User: Which surface of the target does this minibinder cover?

Advisor: The target is a nucleotide-binding universal stress protein of the UspA family, from Bacillaceae. The binder pairs a strand with an exposed strand near the target's C-terminus and covers the helices and loops on either side. Structures and outcomes here all come from computation, and nothing is measured.

User: Here are the sequences.

Target: MIVVPIDGSNHSLNALEYAVKAAESFREKILLVNVQQVKDRNFYIDSPKMKPSDKVLEKEGETALQKAVDFLESKVEYDTKIRIGVPSIEIANEARDQNASAIIMGSRGNGPVVSQILGSVSYGVLHLSSCPVTIVPGRE

Starting binder: SPGAELRRAVLREVLALALAHLDRSPDLREVIVAYSFVDPDASTPDVEVIRTIIVLARRRGGRIVIDIDEVTRERR

Folding the sequences together gives this model.
């Protein structure tokens, strides 16, 4: 199983396009993972009723996954998962829970060195993951 | 040493995987592949030392240029 984090951005969808080719070559299933962040407690102290419920977050996650689901259709066997928490932690935990063989994810940065290409989520996943992580830099 | 041998094995596999990604996808101009392992030489029962091997593989003028980085962290 290949885990593909999706946040609705073009760089995550570009990484998914590559991941389909990898899944076909390796004869692997794709797990699309969206992570809904909840802002820290201090953000909601003055407006506690604005804190979204789990149902609202799951609906937002379904919306974020919609373009990826539409892209996959019947191209490969896949499942979806919505988690709530810190993206890098939740992505790494889901990959571990599923015994994933790889994580394939996108990154917005570019440059001559790794530190200029990686964002905070991808950098965190590299540190936390128990399986190989492939990053497809977001050029197009 | 066991830690040095593990590091070499991880580097070999990460490099091979990065090159395989580029070889299978001619339109892919660059890729990063990384893997983390617990260093048995540096770790203690109280503190795990985790090494991350990072390979950046890029197409440049009909060649493939490889950059290798390593990051270390501790987990208690």
């Amino acid at each position: 199983m290949i885990v593909v984090p999706i946040d609705g951005s073009n760089h995550s969808l570009n990484a998914l396009e590559y991941a389909v080719k990898a899944a076909e070559s390796f004869r692997e299933k794709i797990l699309l993972v969206n992570v809904q962040q909840v802002k820290d407690r201090n953000f909601y102290i003055d407006s506690p009723k604005m804190k979204p419920s789990d149902k609202v977050l799951e609906k937002e996650g379904e919306t974020a996954l919609q373009k990826a689901v539409d892209f996959l259709e019947s191209k490969v066997e896949y499942d979806t998962k919505i988690r709530i928490g810190v993206p890098s932690i939740e992505i790494a935990n889901e990959a571990r829970d599923q015994n994933a063989s790889a994580i394939i994810m996108g990154s917005r940065g570019n440059g001559p060195v790794v530190s200029q290409i990686l964002g905070s989520v991808s950098y965190g996943v590299l540190h936390l993951s128990s399986c190989p992580v492939t990053i497809v830099p977001g050029r197009e | 040493s066991p830690g040095a041998e593990l590091r070499r094995a991880v580097l070999r596999e990460v490099l091979a995987l990065a090159l395989a990604h580029l070889d299978r996808s001619p339109d892919l101009r660059e890729v990063i592949v990384a893997y983390s392992f617990v260093d048995p030489d540096a770790s203690t029962p109280d503190v795990e030392v985790i090494r991350t091997i990072i390979v950046l593989a890029r197409r440049r003028g009909g060649r493939i240029v490889i950059d290798i980085d390593e990051v270390t962290r501790e987990r208690r």

Binder I32, in the first strand, shares backbone hydrogen bonding with target I135 and packs against it and I117. What does I32L do to the predicted strength of the complex?

Advisor: It weakens it, and no reliable pose emerges. Isoleucine branches next to the backbone and favors strands, so leucine may support the pairing less well.

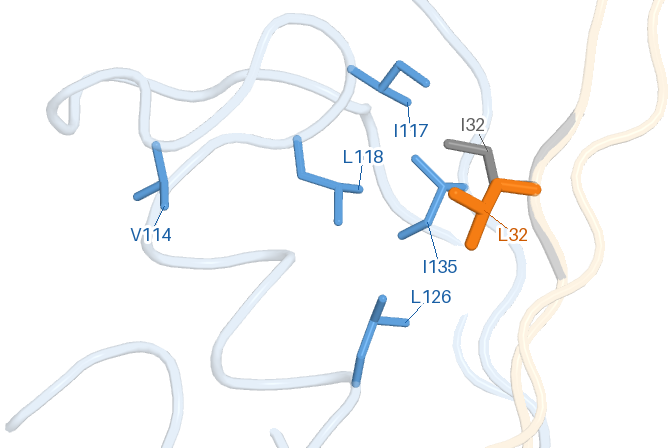
I32L beside target I117 and I135, with the old side chain gray, the new one orange and target residues blue. Here and below, any dashes link polar atoms that lie close in one sampled model; the text follows the consensus of the predictions, so the two can differ.

User: Binder R24, in the helix, touches target F26. I54, in the second strand, touches target V114 and L126, and R73, in the third, lies against target H127 and hydrogen-bonds to its backbone. Briefly: R24Y, I54W and R73M together, and predicted binding?

Advisor: They impair it severely, leaving the binder's placement uncertain. Tryptophan may crowd the aliphatic patch and methionine cannot donate arginine's hydrogen bond, but neither effect is isolated.

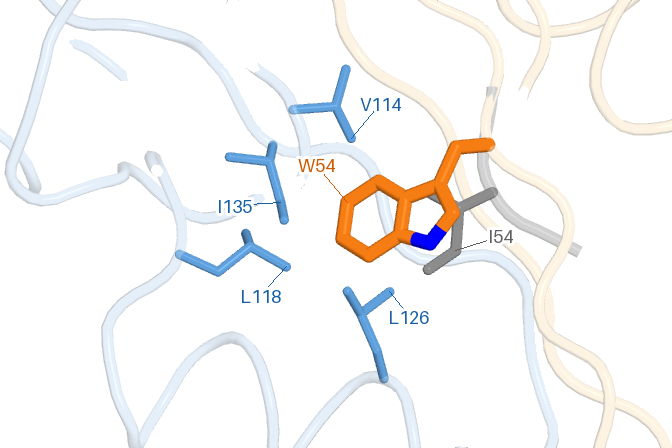
I54W near target V114, L118, L126 and I135.

User: Binder H21 packs against and hydrogen-bonds to target Y18 and T134, while S36 bonds to the backbone of target L126. Tell me what H21A and S36V, with R73S at the H127 contact, do to predicted affinity.

Advisor: They lower it sharply, with no dependable pose. Each removes a hydrogen-bonding group, so the loss could be shared.

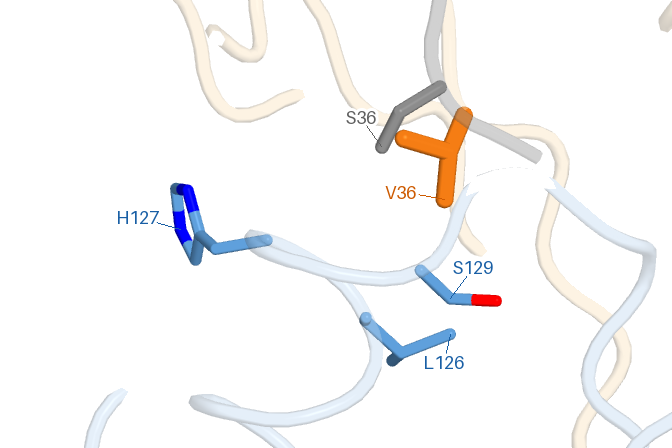
S36V beside target L126, H127 and S129.

User: Binder A34 pairs with the backbone of target V133 and touches L126. R58 rests on target P112 and bonds to its backbone. Are A34K and R58D, combined with I32L in the paired strand, predicted to be deleterious?

Advisor: Yes, strongly, and the complex is poorly defined. I32L is already unfavorable alone. Lysine may also put charge in a tight hydrophobic spot, and aspartate cannot donate to a backbone carbonyl.

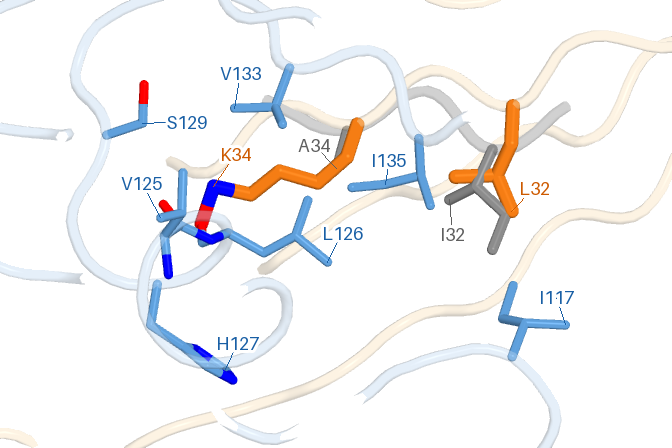
I32L and A34K near target I117, L126, V133 and I135.

User: Where does R58K alone, at that P112 contact, stand against the current lead, still the starting design, in predicted binding?

Advisor: Far behind, without a trustworthy pose. Lysine keeps the charge, which suggests that arginine's reach or its flat, hydrogen-bonding guanidinium group matters.

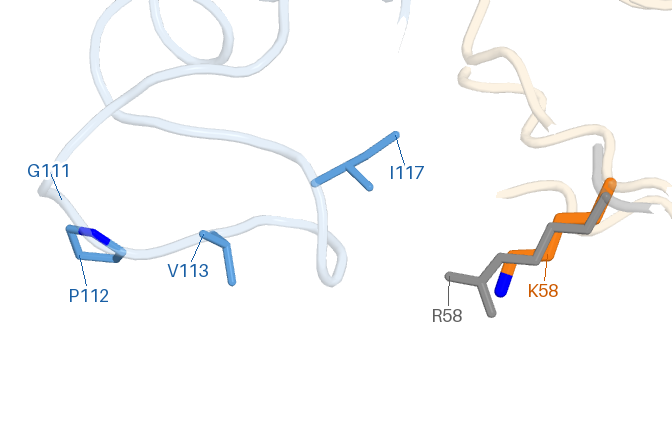
R58K beside target G111, P112, V113 and I117.

User: Binder S25, in the loop after the helix, rests on target Y18. What does S25G do to the modelled strength of the complex?

Advisor: It weakens it greatly, and the binder has no clear placement. Glycine removes the side chain and may loosen the loop.

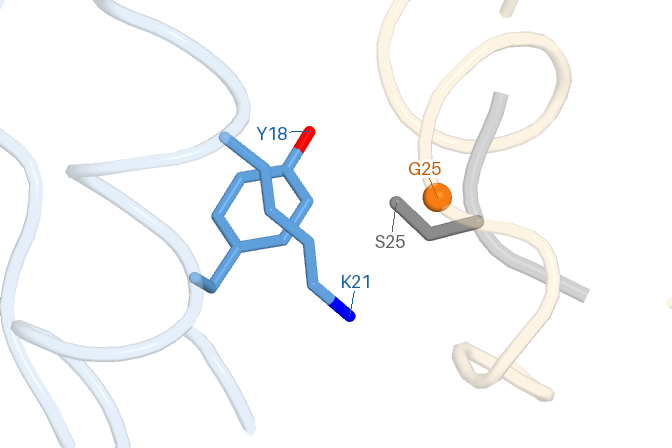
S25G near target Y18 and K21.

User: Binder L28 also rests on target Y18, and E30 on target P137. Briefly: L28V and E30D, plus I54L at the V114 and L126 patch, and predicted binding?

Advisor: They impair it badly, with no convincing pose. Valine and aspartate are shorter and may fall short of their partners, though the design cannot separate the replacements.

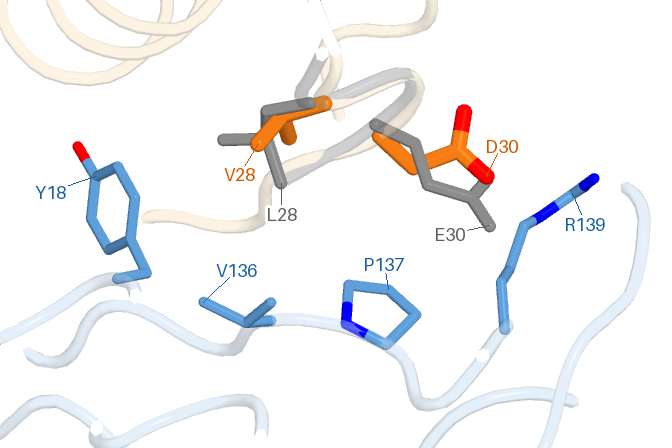
L28V and E30D near target Y18 and P137, overlaid on the earlier design's pose.

User: Binder V31, in the first strand, only grazes target T134, I135 and P137. Tell me what V31M does to expected affinity.

Advisor: It lowers it steeply, and no firm pose results. Such light contacts do not explain that. Valine may be holding the strand in shape.

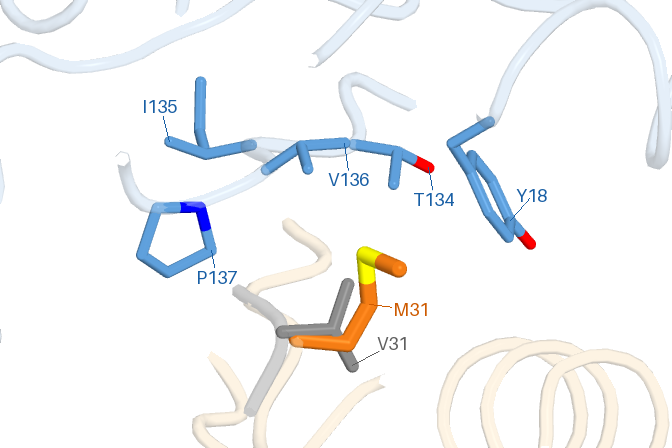
V31M beside target Y18, T134, I135 and P137.

User: Binder L17, in the helix, packs against target P132. Are L17R, R58H at the P112 contact and R73Y at the H127 contact together predicted to be deleterious?

Advisor: Yes, heavily, and the binder's position is unresolved. A hydrophobic contact becomes charged while both arginines lose their guanidinium groups, and any of these could contribute.

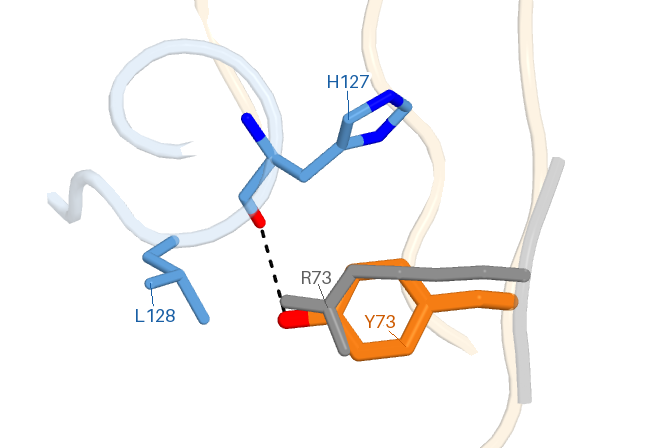
R73Y beside target H127 and L128.

User: Binder L56, in the second strand, packs against target V114 and I117. Where does L56H stand against the current lead in predicted binding?

Advisor: Far ahead, so it becomes the current lead. H56 keeps V114 and gives up I117, so its contacts alone do not explain the gain. A flat, more polar ring may suit the rim of this hydrophobic patch. In this design, binder I32 also reaches V114.

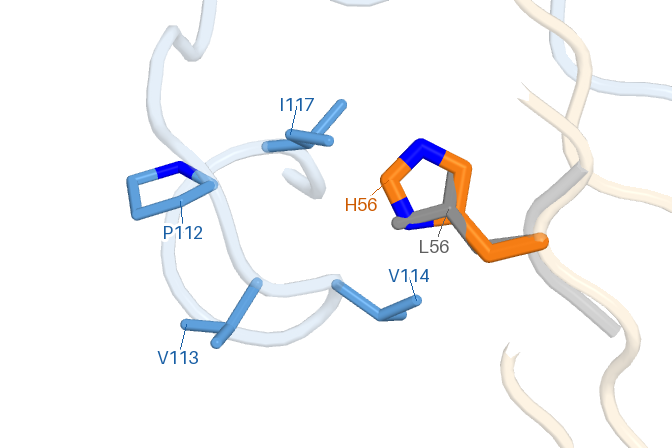
L56H near target P112, V113, V114 and I117.

User: Binder E30 touches target P137, I54 touches target V114 and L126, and R73 now bonds to both the backbone and side chain of target H127. What do E30Y, I54L and R73H do to the predicted strength of the complex?

Advisor: Nothing notable, so the current lead stays. Y30 keeps P137, adds I117 and hydrogen-bonds to target S107, and binder L28 gains P137. Meanwhile L54 loses L126, and H73 lies against H127 without hydrogen bonds. Gains and losses may cancel.

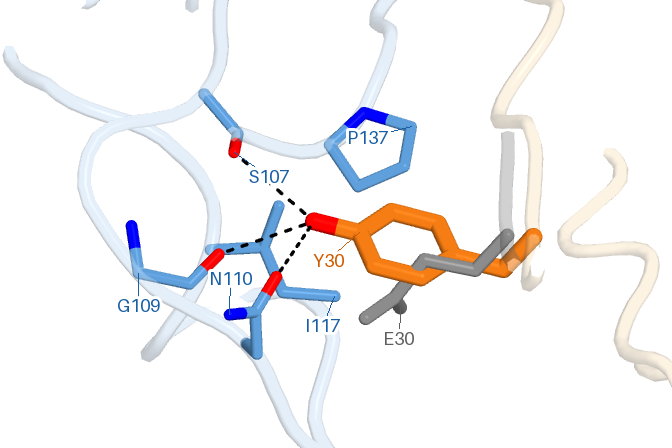
E30Y near target S107, I117 and P137.

User: Briefly: R73S alone, replacing the arginine that holds target H127, and predicted binding?

Advisor: It impairs it greatly. S73 makes no lasting contact, and binder I32 and I54 both lose target V114. Serine is probably too short to reach H127, which histidine still manages, and the loss seems to spread across the sheet.

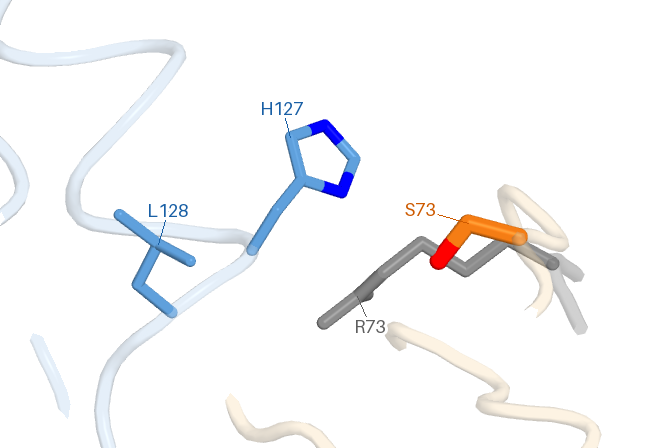
R73S beside target H127 and L128.

User: Binder I32 sits against target V114, I117 and I135, and A34 against target L126. Tell me what I32W and A34E, with R73Q at the H127 contact, do to predicted affinity.

Advisor: They lower it drastically, leaving no credible pose. A bulky ring and a charge may both disrupt the closely paired strands, but glutamine's share is unknown.

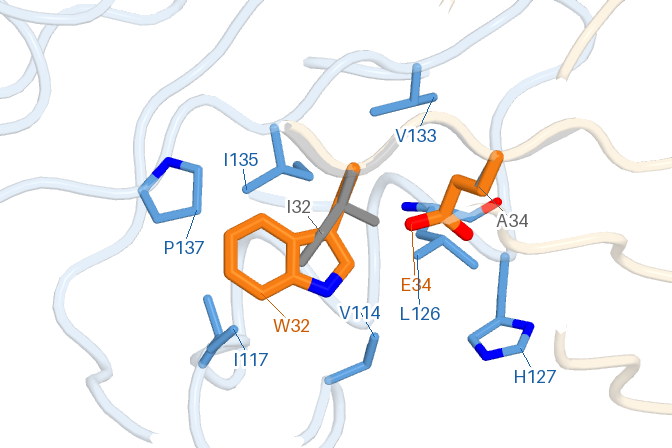
I32W and A34E near target V114, I117, L126 and I135, overlaid on the earlier design's pose.

User: Binder S36, at the end of the first strand, bonds to the backbone of target L126. Is S36G predicted to be deleterious?

Advisor: Yes, very. G36 has no stable contact, and binder I32, I54 and H56 all lose target V114. Having no side chain and a more flexible backbone may let the sheet shift.

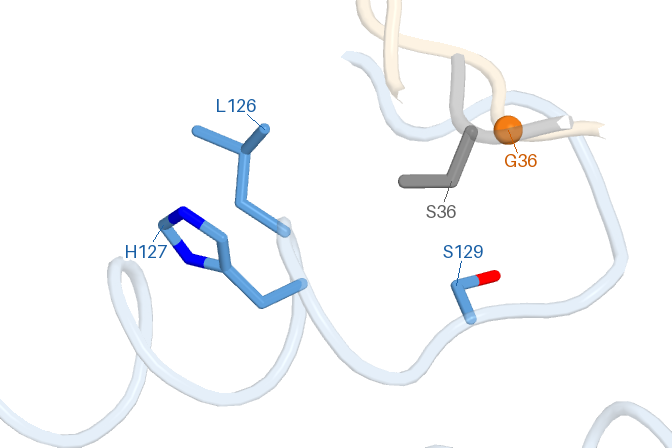
S36G beside target L126, H127 and S129.

User: Binder R24 now only brushes target S25, Y35 packs against target C131 and P132, and S36 has its bond to L126. Where does a design with R24I, Y35L and S36P stand against the current lead in predicted binding?

Advisor: Far ahead, and it becomes the current lead, carrying H56 along. I24 nestles against target Y18, K21, S25 and F26, and L35 keeps C131 and P132. P36 trades the hydrogen bond for packing on target S129, and binder R58 regains a bond to the P112 backbone that had lapsed in the previous lead.

Isoleucine plausibly suits the aromatic patch, and proline may supply the rigidity glycine lacks, though no replacement earns the credit alone. Serine's hydrogen bond is evidently dispensable in this combination.

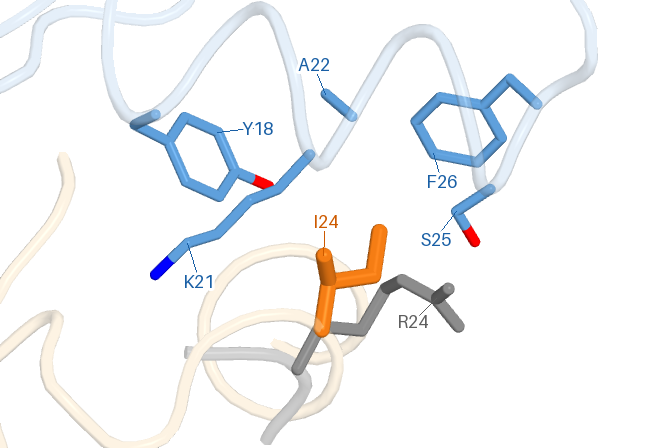
R24I among target Y18, K21, A22, S25 and F26.

User: Binder T52, in the second strand, packs against target L126 and H127 and hydrogen-bonds to H127. What does T52R do to the computed strength of the complex?

Advisor: It weakens it greatly, with no settled pose. Arginine may be too long for this site, and it brings positive charge toward the histidine that binder R73 already holds.

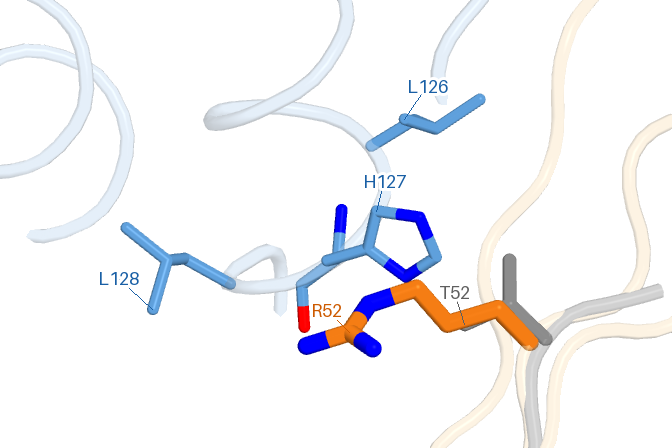
T52R near target L126, H127 and L128, overlaid on the earlier design's pose.

User: Binder L28 touches target Y18, I32 touches target V114, I117 and I135, and R58 bonds to the target's P112 backbone. Briefly: L28V, I32V and R58M, and predicted binding?

Advisor: They impair it severely, and the pose is uncertain. The valines trim hydrophobic packing and methionine removes a hydrogen bond, with their separate effects unresolved.

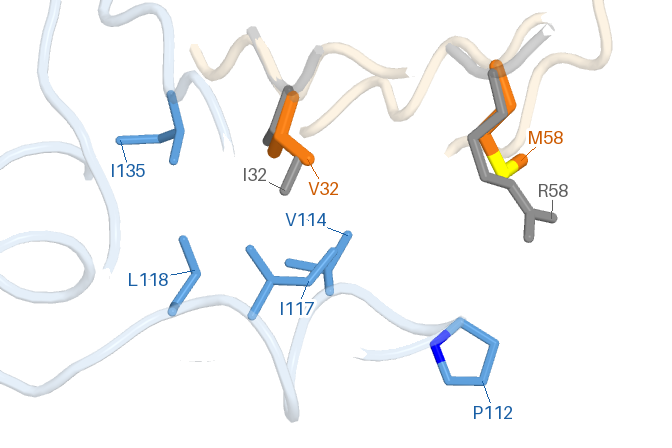
I32V and R58M near target P112, V114, I117 and I135, overlaid on the earlier design's pose.

User: Which design is best overall, and what does this target want from a binder?

Advisor: The best carries R24I, Y35L, S36P and L56H. It is predicted to bind far better than the start, with a confidently modelled interface.

Final binder: SPGAELRRAVLREVLALALAHLDISPDLREVIVALPFVDPDASTPDVEVIRTIIVHARRRGGRIVIDIDEVTRERR

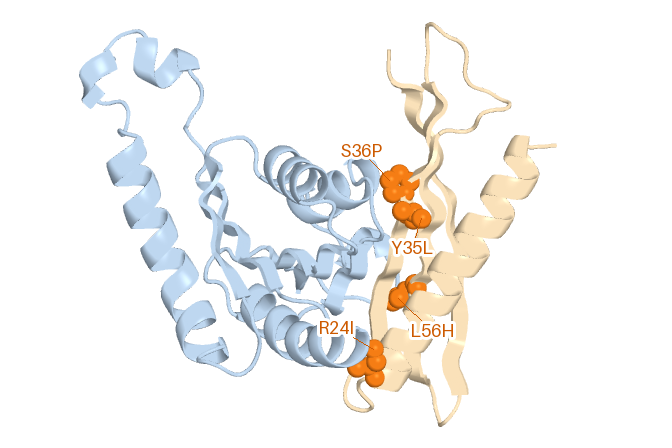
The final complex, with the target pale blue, the binder pale orange and side chains that differ from the start as orange spheres.

The predictions favor a central strand paired with target V133 and I135, with isoleucine at binder position 32, alanine at 34 and valine retained at 31. Beside it, binder I54 and H56 cover target V114, and L17 and L35 cover target P132. Binder H21, I24, S25 and L28 surround target Y18, combining hydrogen bonds with hydrophobic packing.

At the edges, they favor arginine at binder position 58 for the target's P112 backbone, and threonine at 52 with arginine at 73 for target H127. Histidine at 73 is tolerated in one combination. Position 36 accepts serine or, alongside I24 and L35, proline.

They disfavor glycine at 25 or 36, serine at 73, arginine at 52, methionine at 31, and even the conservative I32L and R58K. Bulk at 32 or 54 and charge at 34 also look risky, though that evidence comes only from combined replacements.